# A nanobody against Gp0.42, edit by edit

The target is Gp0.42: MISAKEARQKLRELHPSEIKCEDVMAELEHLIDLSIEDNKRRVSMKVFTDQVSHTELEVVKEKLEELGYRVKYLPKGPLSNVSMITEIEINVYF

The starting design is a nanobody of 113 residues: DVQLQASGGGSVQAGGSLRLSCVASQNIDNFYYMGWYRQVPGSQRERVALILKYTIEYAGSVEGRFTISRDNAKNSIYLQMNNLKPEDSAVYYCRAFSSPNYWGQGTQVTVSS

Folding the sequences together gives this model.
Amino acid sequence: MISAKEARQKLRELHPSEIKCEDVMAELEHLIDLSIEDNKRRVSMKVFTDQVSHTELEVVKEKLEELGYRVKYLPKGPLSNVSMITEIEINVYF
Amino acid sequence: DVQLQASGGGSVQAGGSLRLSCVASQNIDNFYYMGWYRQVPGSQRERVALILKYTIEYAGSVEGRFTISRDNAKNSIYLQMNNLKPEDSAVYYCRAFSSPNYWGQGTQVTVSS
Repeated sequence: MISAKEARQKLRELHPSEIKCEDVMAELEHLIDLSIEDNKRRVSMKVFTDQVSHTELEVVKEKLEELGYRVKYLPKGPLSNVSMITEIEINVYF
Repeated sequence: DVQLQASGGGSVQAGGSLRLSCVASQNIDNFYYMGWYRQVPGSQRERVALILKYTIEYAGSVEGRFTISRDNAKNSIYLQMNNLKPEDSAVYYCRAFSSPNYWGQGTQVTVSS
């Protein structure tokens, strides 16, 4: 039986995401550097559900948690009260 | 050497609009990200807006009124400022984040009641 990590890697290969885990991680690194300069312990990044797959976000969370961050994903919608989720807010605490 | 040229400042009545421009001397894809800062005399510069590859962030005091945008073909970023208030009066600076960081010259924005 393959690991969950291996299964996610197969999903990433079969269903490529427009925005990849590596892209999200690079941007979070810049946001974390800015937060450290500001003497803060939290960053937020919004992504759109049509641009980044759920599988890529699972890998992001795994990588951040391996580095010692606490990670929370919050679903967000546009200002119109739409019931469907269009955005995810990535919150990273340290 | 990177040069950033900020322009578009001026005087406007409260409720008015202004559009700031910042033109870089090189391809802005070479920077990690860019942003707008503002400074009132006697205070430190405050971050107003950032534009990264996938993320746009605003200071809470300007969210919903200001819009940052990018035009890679013109090596430029912009700040559309709507519903301006007297407390928005400041010198506005653009910044490019790289190694090293670069600052533009300021452009004055004055909002009268």

Residues are numbered sequentially along each chain, without an antibody numbering scheme. Nothing here has been assayed: all structures and effects on binding are model predictions.

The nanobody sits against a target helix. In CDR1, Y32 and Y33 rest on target H30, and Y33 also meets target L34. In CDR2, L50 lies against target L34, L52 against target E27 and L31, and Y54 against target I19, D23 and E27. The backbone of binder residues 53 to 55 hydrogen-bonds to E27, as does the T55 side chain. Framework R47 forms a salt bridge with target D38.

Each trial edits the template, meaning the best design so far, and is judged against it.

## Y33->W/L52->I/E57->D

Engineered into the template, Y33->W/L52->I/E57->D is predicted to loosen binding greatly. No reliable pose emerges. Binder Y33 and L52 normally cover the target helix from E27 to L34, while E57 only grazes target L31 and S44. A larger ring or a β-branched side chain may fit that surface poorly, but the effects cannot be separated.

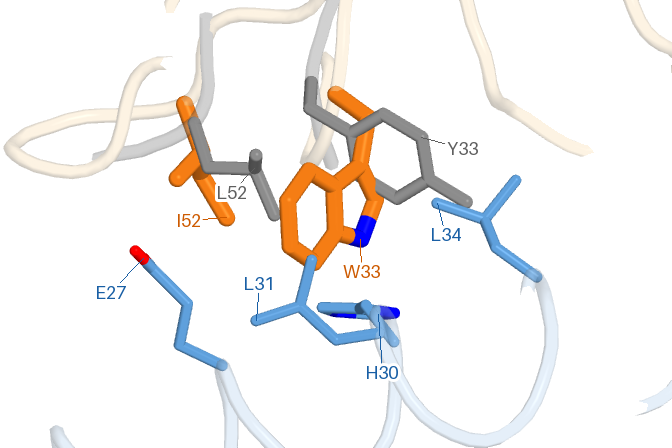
Y33->W and L52->I, overlaid on the template's pose near target E27, H30, L31 and L34, with old side chains gray, new ones orange and target residues blue. Dashes in these pictures mark polar contacts in a single prediction; the text goes by what most predictions agree on, which may be fewer bonds.

## K53->R/Y54->N/T55->P

The computed reading of K53->R/Y54->N/T55->P is a probable large loss in affinity. The variant has no dependable placement. All the edits fall in the binder segment that hydrogen-bonds to target E27. Proline has no backbone NH to offer a carboxylate, and asparagine provides little of tyrosine's packing surface, so either could be responsible.

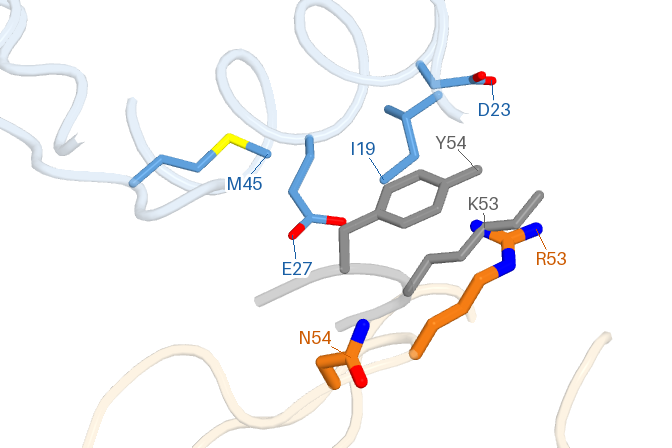
Y54->N and K53->R, overlaid on the template's pose near target I19, D23 and E27.

## T55->P/E57->Q

Introduced into the template, T55->P/E57->Q produces a large predicted loss in binding. The complex is again unresolved. Proline removes both the NH and the hydroxyl that binder T55 can present to target E27. This makes it the likelier cause, although the glutamine is not tested alone.

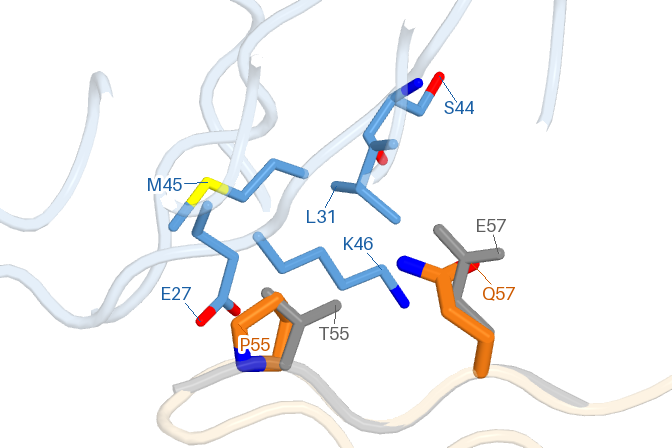
T55->P and E57->Q, overlaid on the template's pose near target E27, L31 and S44.

## Y54->L/T55->G

Following Y54->L/T55->G, predicted affinity increases. Binder L54 keeps the tyrosine's contacts and adds target V24. G55 gives up the side-chain hydrogen bond to target E27 but retains the backbone one.

The pose also shifts. Binder I56 now makes a backbone-to-backbone hydrogen bond with K46, on a target strand, and packs against target F48. In exchange, binder Y32 leaves target H30, and framework E63 approaches the like-charged target E89. Removing the side chain at 55 may let the loop reach the strand. Both edits are carried forward.

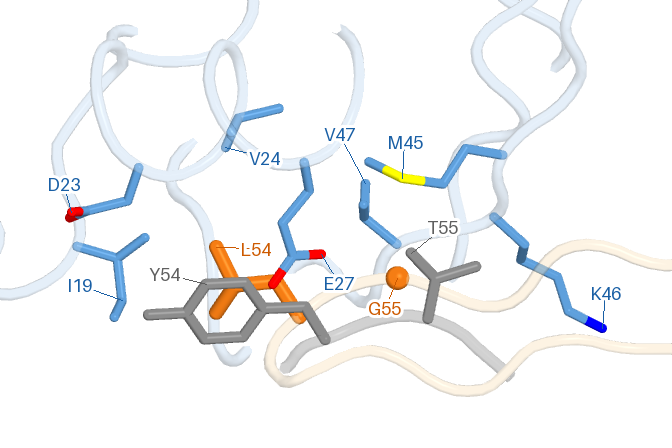
Y54->L and T55->G beside target D23, V24, E27 and K46.

## L50->K/E57->Q

If the binder acquires L50->K/E57->Q, the complex is expected to be much less stable. No convincing pose is found. In the template, binder L50 just brushes target L31 and L34, and E57 rests on L31. A charged lysine beside these leucines could be costly to desolvate, though the glutamine may contribute.

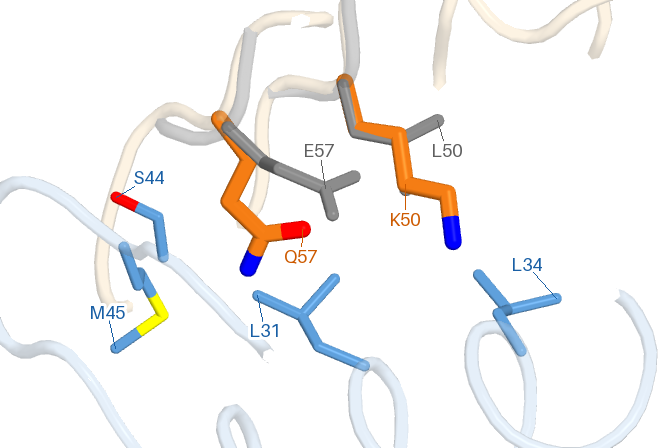
L50->K and E57->Q, overlaid on the template's pose near target L31, L34 and S44.

## L54->F/G55->S

Built into the template, L54->F/G55->S sharply loosens modelled binding. Binder F54 adds a contact with target M45, and S55 bonds to target E27 through its side chain in place of its backbone. However, binder I56 loses both its bond to target K46 and its packing on F48, while binder Y32 returns to target H30. This resembles the starting arrangement, suggesting that even a small side chain at 55 keeps the loop off the strand.

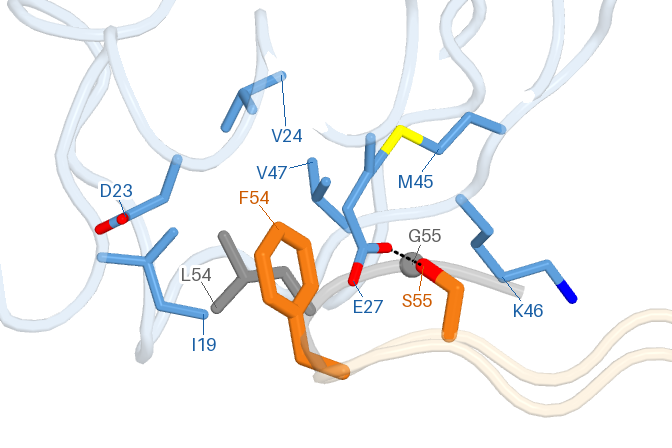
L54->F and G55->S beside target V24, E27, M45 and K46.

## G55->F/I56->W/E57->Y

For G55->F/I56->W/E57->Y, the prediction is a probable steep fall in affinity. The binder cannot be placed with confidence. The original residues meet target E27, K46, F48 and L31, spanning helix and strand, and consecutive aromatic side chains are plausibly too bulky for that space.

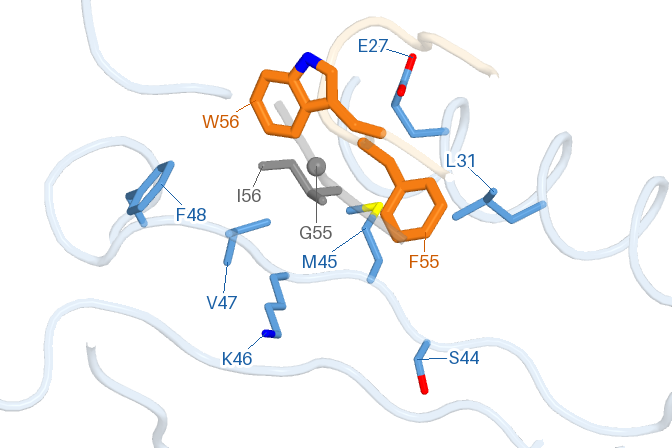
G55->F and I56->W beside target E27, K46 and F48.

## Y33->L/I56->D

In the template, Y33->L/I56->D produces a large computed loss in binding. Binder L33 retains target L34 but loses H30. D56 keeps the backbone bond to target K46 but no longer packs on F48, a nonpolar ring ill suited to a carboxylate. Binder E57 moves from target L31 to S44, and binder Y32 and Y58 pick up target H30 and K46, respectively, apparently without compensating.

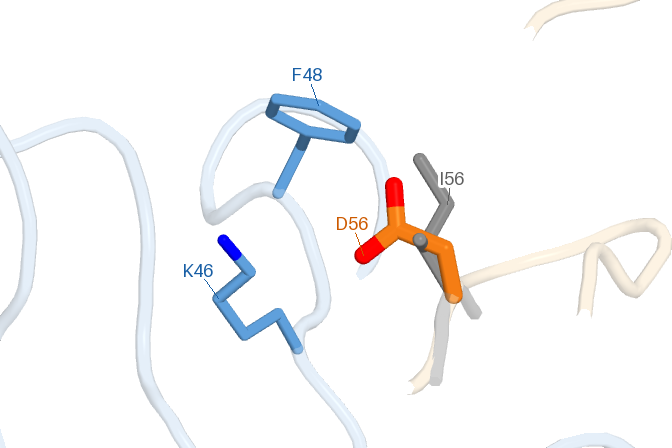
I56->D beside target K46 and F48.

## L52->T/I56->M

After L52->T/I56->M, modelled affinity decreases greatly. No trustworthy pose remains. Threonine is shorter and more polar than binder L52, which packs against target E27, and methionine is more flexible than binder I56, which lies on target F48. Either change could weaken the fit.

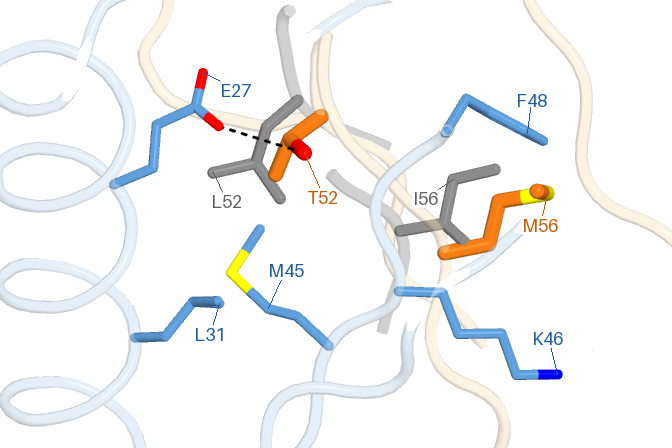
I56->M and L52->T beside target E27, K46 and F48.

## Y32->D/L54->F/E57->N

With Y32->D/L54->F/E57->N, the complex is expected to be more stable. Binder D32 rests on target H30, where the tyrosine had no steady contact. F54 keeps the leucine's partners and extends to target V47 and V52. N57 stays on target L31 and adds a hydrogen bond to the backbone of target S44, a suitable role for a short amide.

No edit can take sole credit, but F54 is evidently acceptable here, which casts further suspicion on S55 in its earlier pairing. All three edits enter the template.

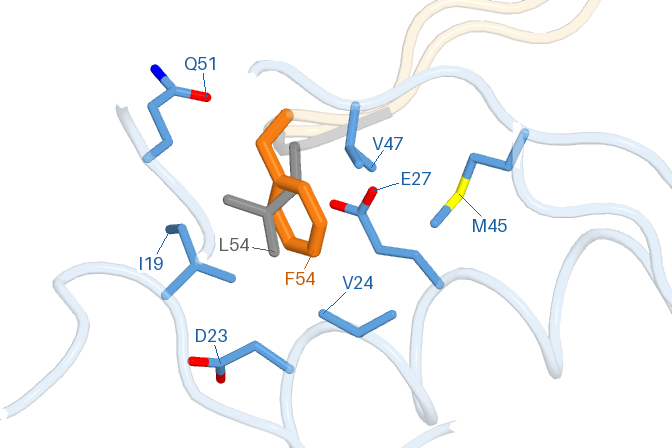
L54->F beside target V24, E27 and V47.

## D32->L/L52->V

Engineered into the template, D32->L/L52->V is predicted to weaken binding severely. The pose becomes uncertain. Binder D32 touches target H30, and L52 now spans target E27, H30 and L31. Valine, like the isoleucine and threonine tried earlier, branches close to the backbone and may not reproduce leucine's fit, although each came with other edits.

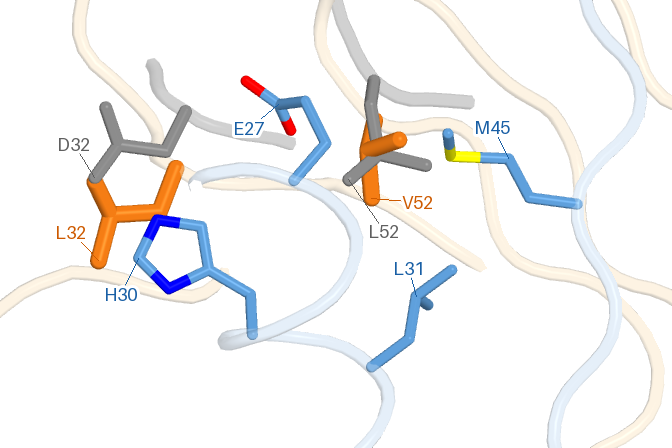
L52->V and D32->L beside target E27, H30 and L31.

## G55->K/N57->W

The modelled verdict on G55->K/N57->W is probably a large loss in affinity. No firm placement results. Lysine might seem a natural partner for target E27, but it puts a long side chain where glycine appears to allow a close approach. Tryptophan replaces the compact binder amide that bonds to target S44, and may also crowd the site.

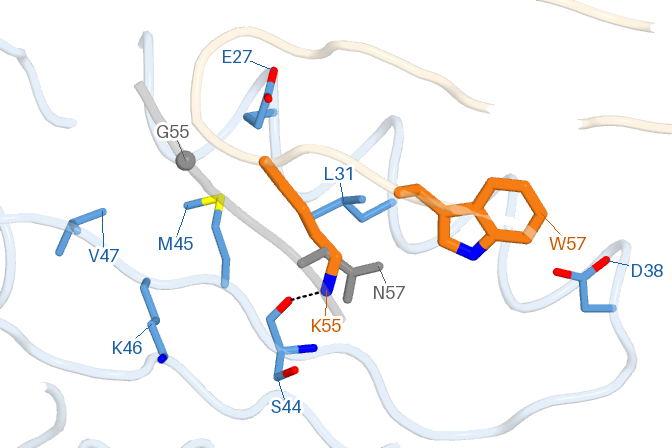
G55->K and N57->W beside target E27, L31 and S44.

## F54->R/F97->S

Introduced into the template, F54->R/F97->S produces a large predicted drop in binding. Binder R54 retains target I19 and E27, including the backbone bond, but loses D23, V24, V47 and V52. Despite the nearby acids, this site seems to reward nonpolar packing more than positive charge. In CDR3, S97 also gives up the phenylalanine's faint contact with target H30.

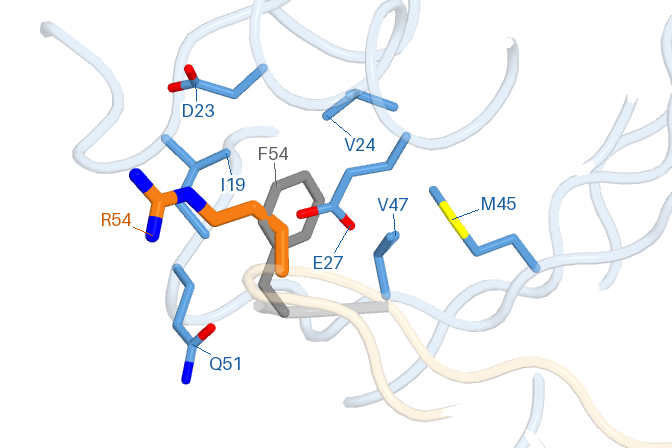
F54->R beside target I19, D23, V24, E27 and V47.

## Y33->F/I56->V/Y58->K

Following Y33->F/I56->V/Y58->K, computed affinity falls steeply. The model settles on no reliable pose. The edits remove a hydroxyl from the binder ring on target H30 and L34, shorten the side chain on target K46 and F48, and place a positive charge near K46. The first two look conservative, and the contacts do not identify a cause.

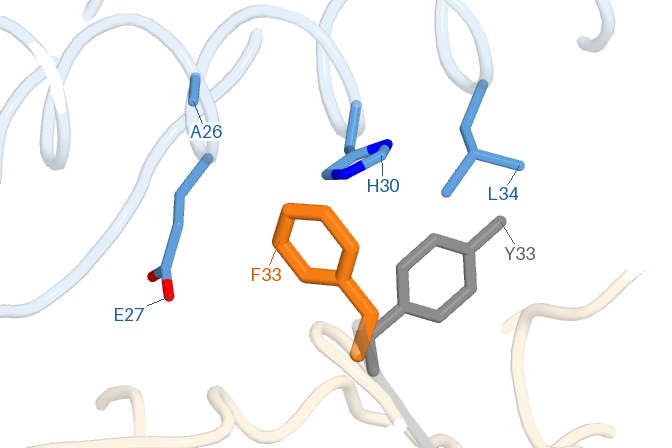
Y33->F, overlaid on the template's pose near target E27, H30 and L34.

## L50->F/F54->M

Should the binder acquire L50->F/F54->M, the complex is predicted to be far less stable. Binder F50 packs more fully on target L31 and L34, and binder R47 gains packing and a hydrogen bond to the backbone of L34. M54 keeps the helix contacts but loses target V47 and V52. That loss may matter, but the contacts do not readily explain so large a decline.

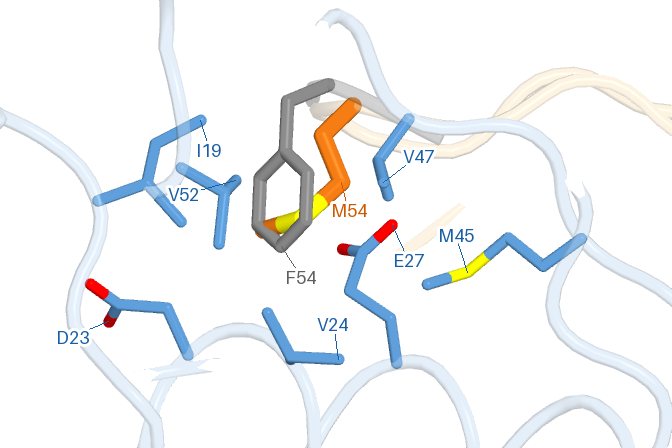
F54->M beside target V24, E27, V47 and V52.

## D32->P/L52->T

Built into the template, D32->P/L52->T greatly loosens predicted binding. No credible pose is obtained. Proline constrains the CDR1 backbone next to target H30, while threonine again shortens the binder side chain covering target E27, H30 and L31. Position 52 is a recurring suspect, though never isolated.

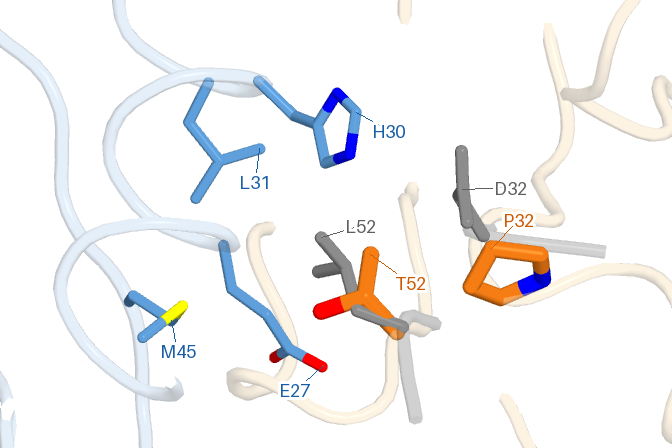
L52->T and D32->P, overlaid on the template's pose near target E27, H30 and L31.

## F54->L/R95->N

The computed reading of F54->L/R95->N is a probable gain in affinity. Binder L54 gives up target I19 and V47, gains K20, and keeps D23, V24, V52 and the packing and backbone bond at E27. In CDR3, R95 only skimmed target L34, and N95 has no steady contact. Binder R47 now packs on L34, perhaps helped by the removal of a nearby long, like-charged side chain. The contributions remain unseparated, and both edits are kept.

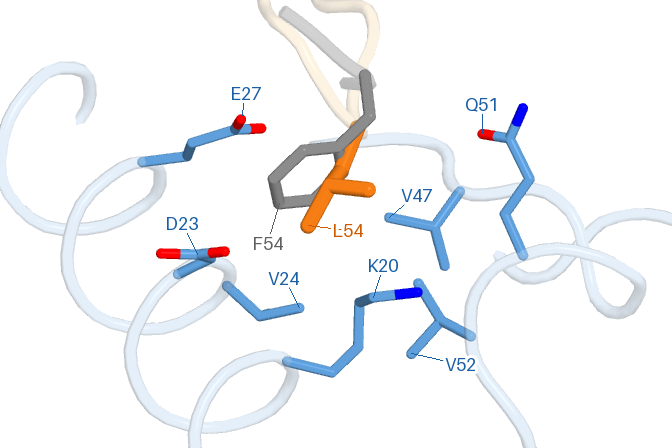
F54->L beside target K20, D23, V24, E27 and V52.

## What the target asks of a binder

The best design overall carries Y32->D/Y54->L/T55->G/E57->N/R95->N. It has a confidently modelled interface and is predicted to bind far better than the starting design.

Its sequence is: DVQLQASGGGSVQAGGSLRLSCVASQNIDNFDYMGWYRQVPGSQRERVALILKLGINYAGSVEGRFTISRDNAKNSIYLQMNNLKPEDSAVYYCNAFSSPNYWGQGTQVTVSS

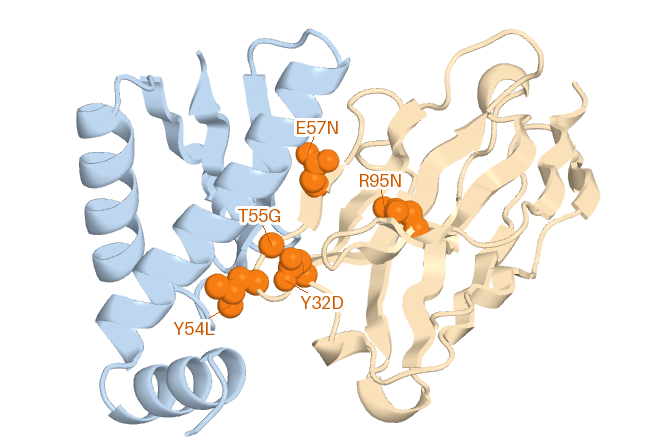
The final complex, with the target pale blue, the binder pale orange and side chains that differ from the start as orange spheres.

The predictions favor a CDR2 that bridges the target's helix and strand. The backbone of binder residues 53 to 55 bonds to target E27, with glycine preferred at 55. Position 54 favors leucine or phenylalanine against target V24 and V52. Binder I56 pairs its backbone with target K46 and packs on F48, while the small amide of N57 reaches the backbone of target S44.

Along the helix, the favored designs retain binder L52 on target E27 and L31, Y33 on target H30 and L34, and the salt bridge from binder R47 to target D38. Binder D32 and F97 also cover H30.

The predictions disfavor proline or bulk at binder position 55, β-branching at 52, aromatics at 57, and charge at 50, 54 or 56. Because every trial combines edits, these preferences are inferences about single positions. Added contacts alone do not ensure better predicted binding, and the best designs are those that hold the helix and the strand together.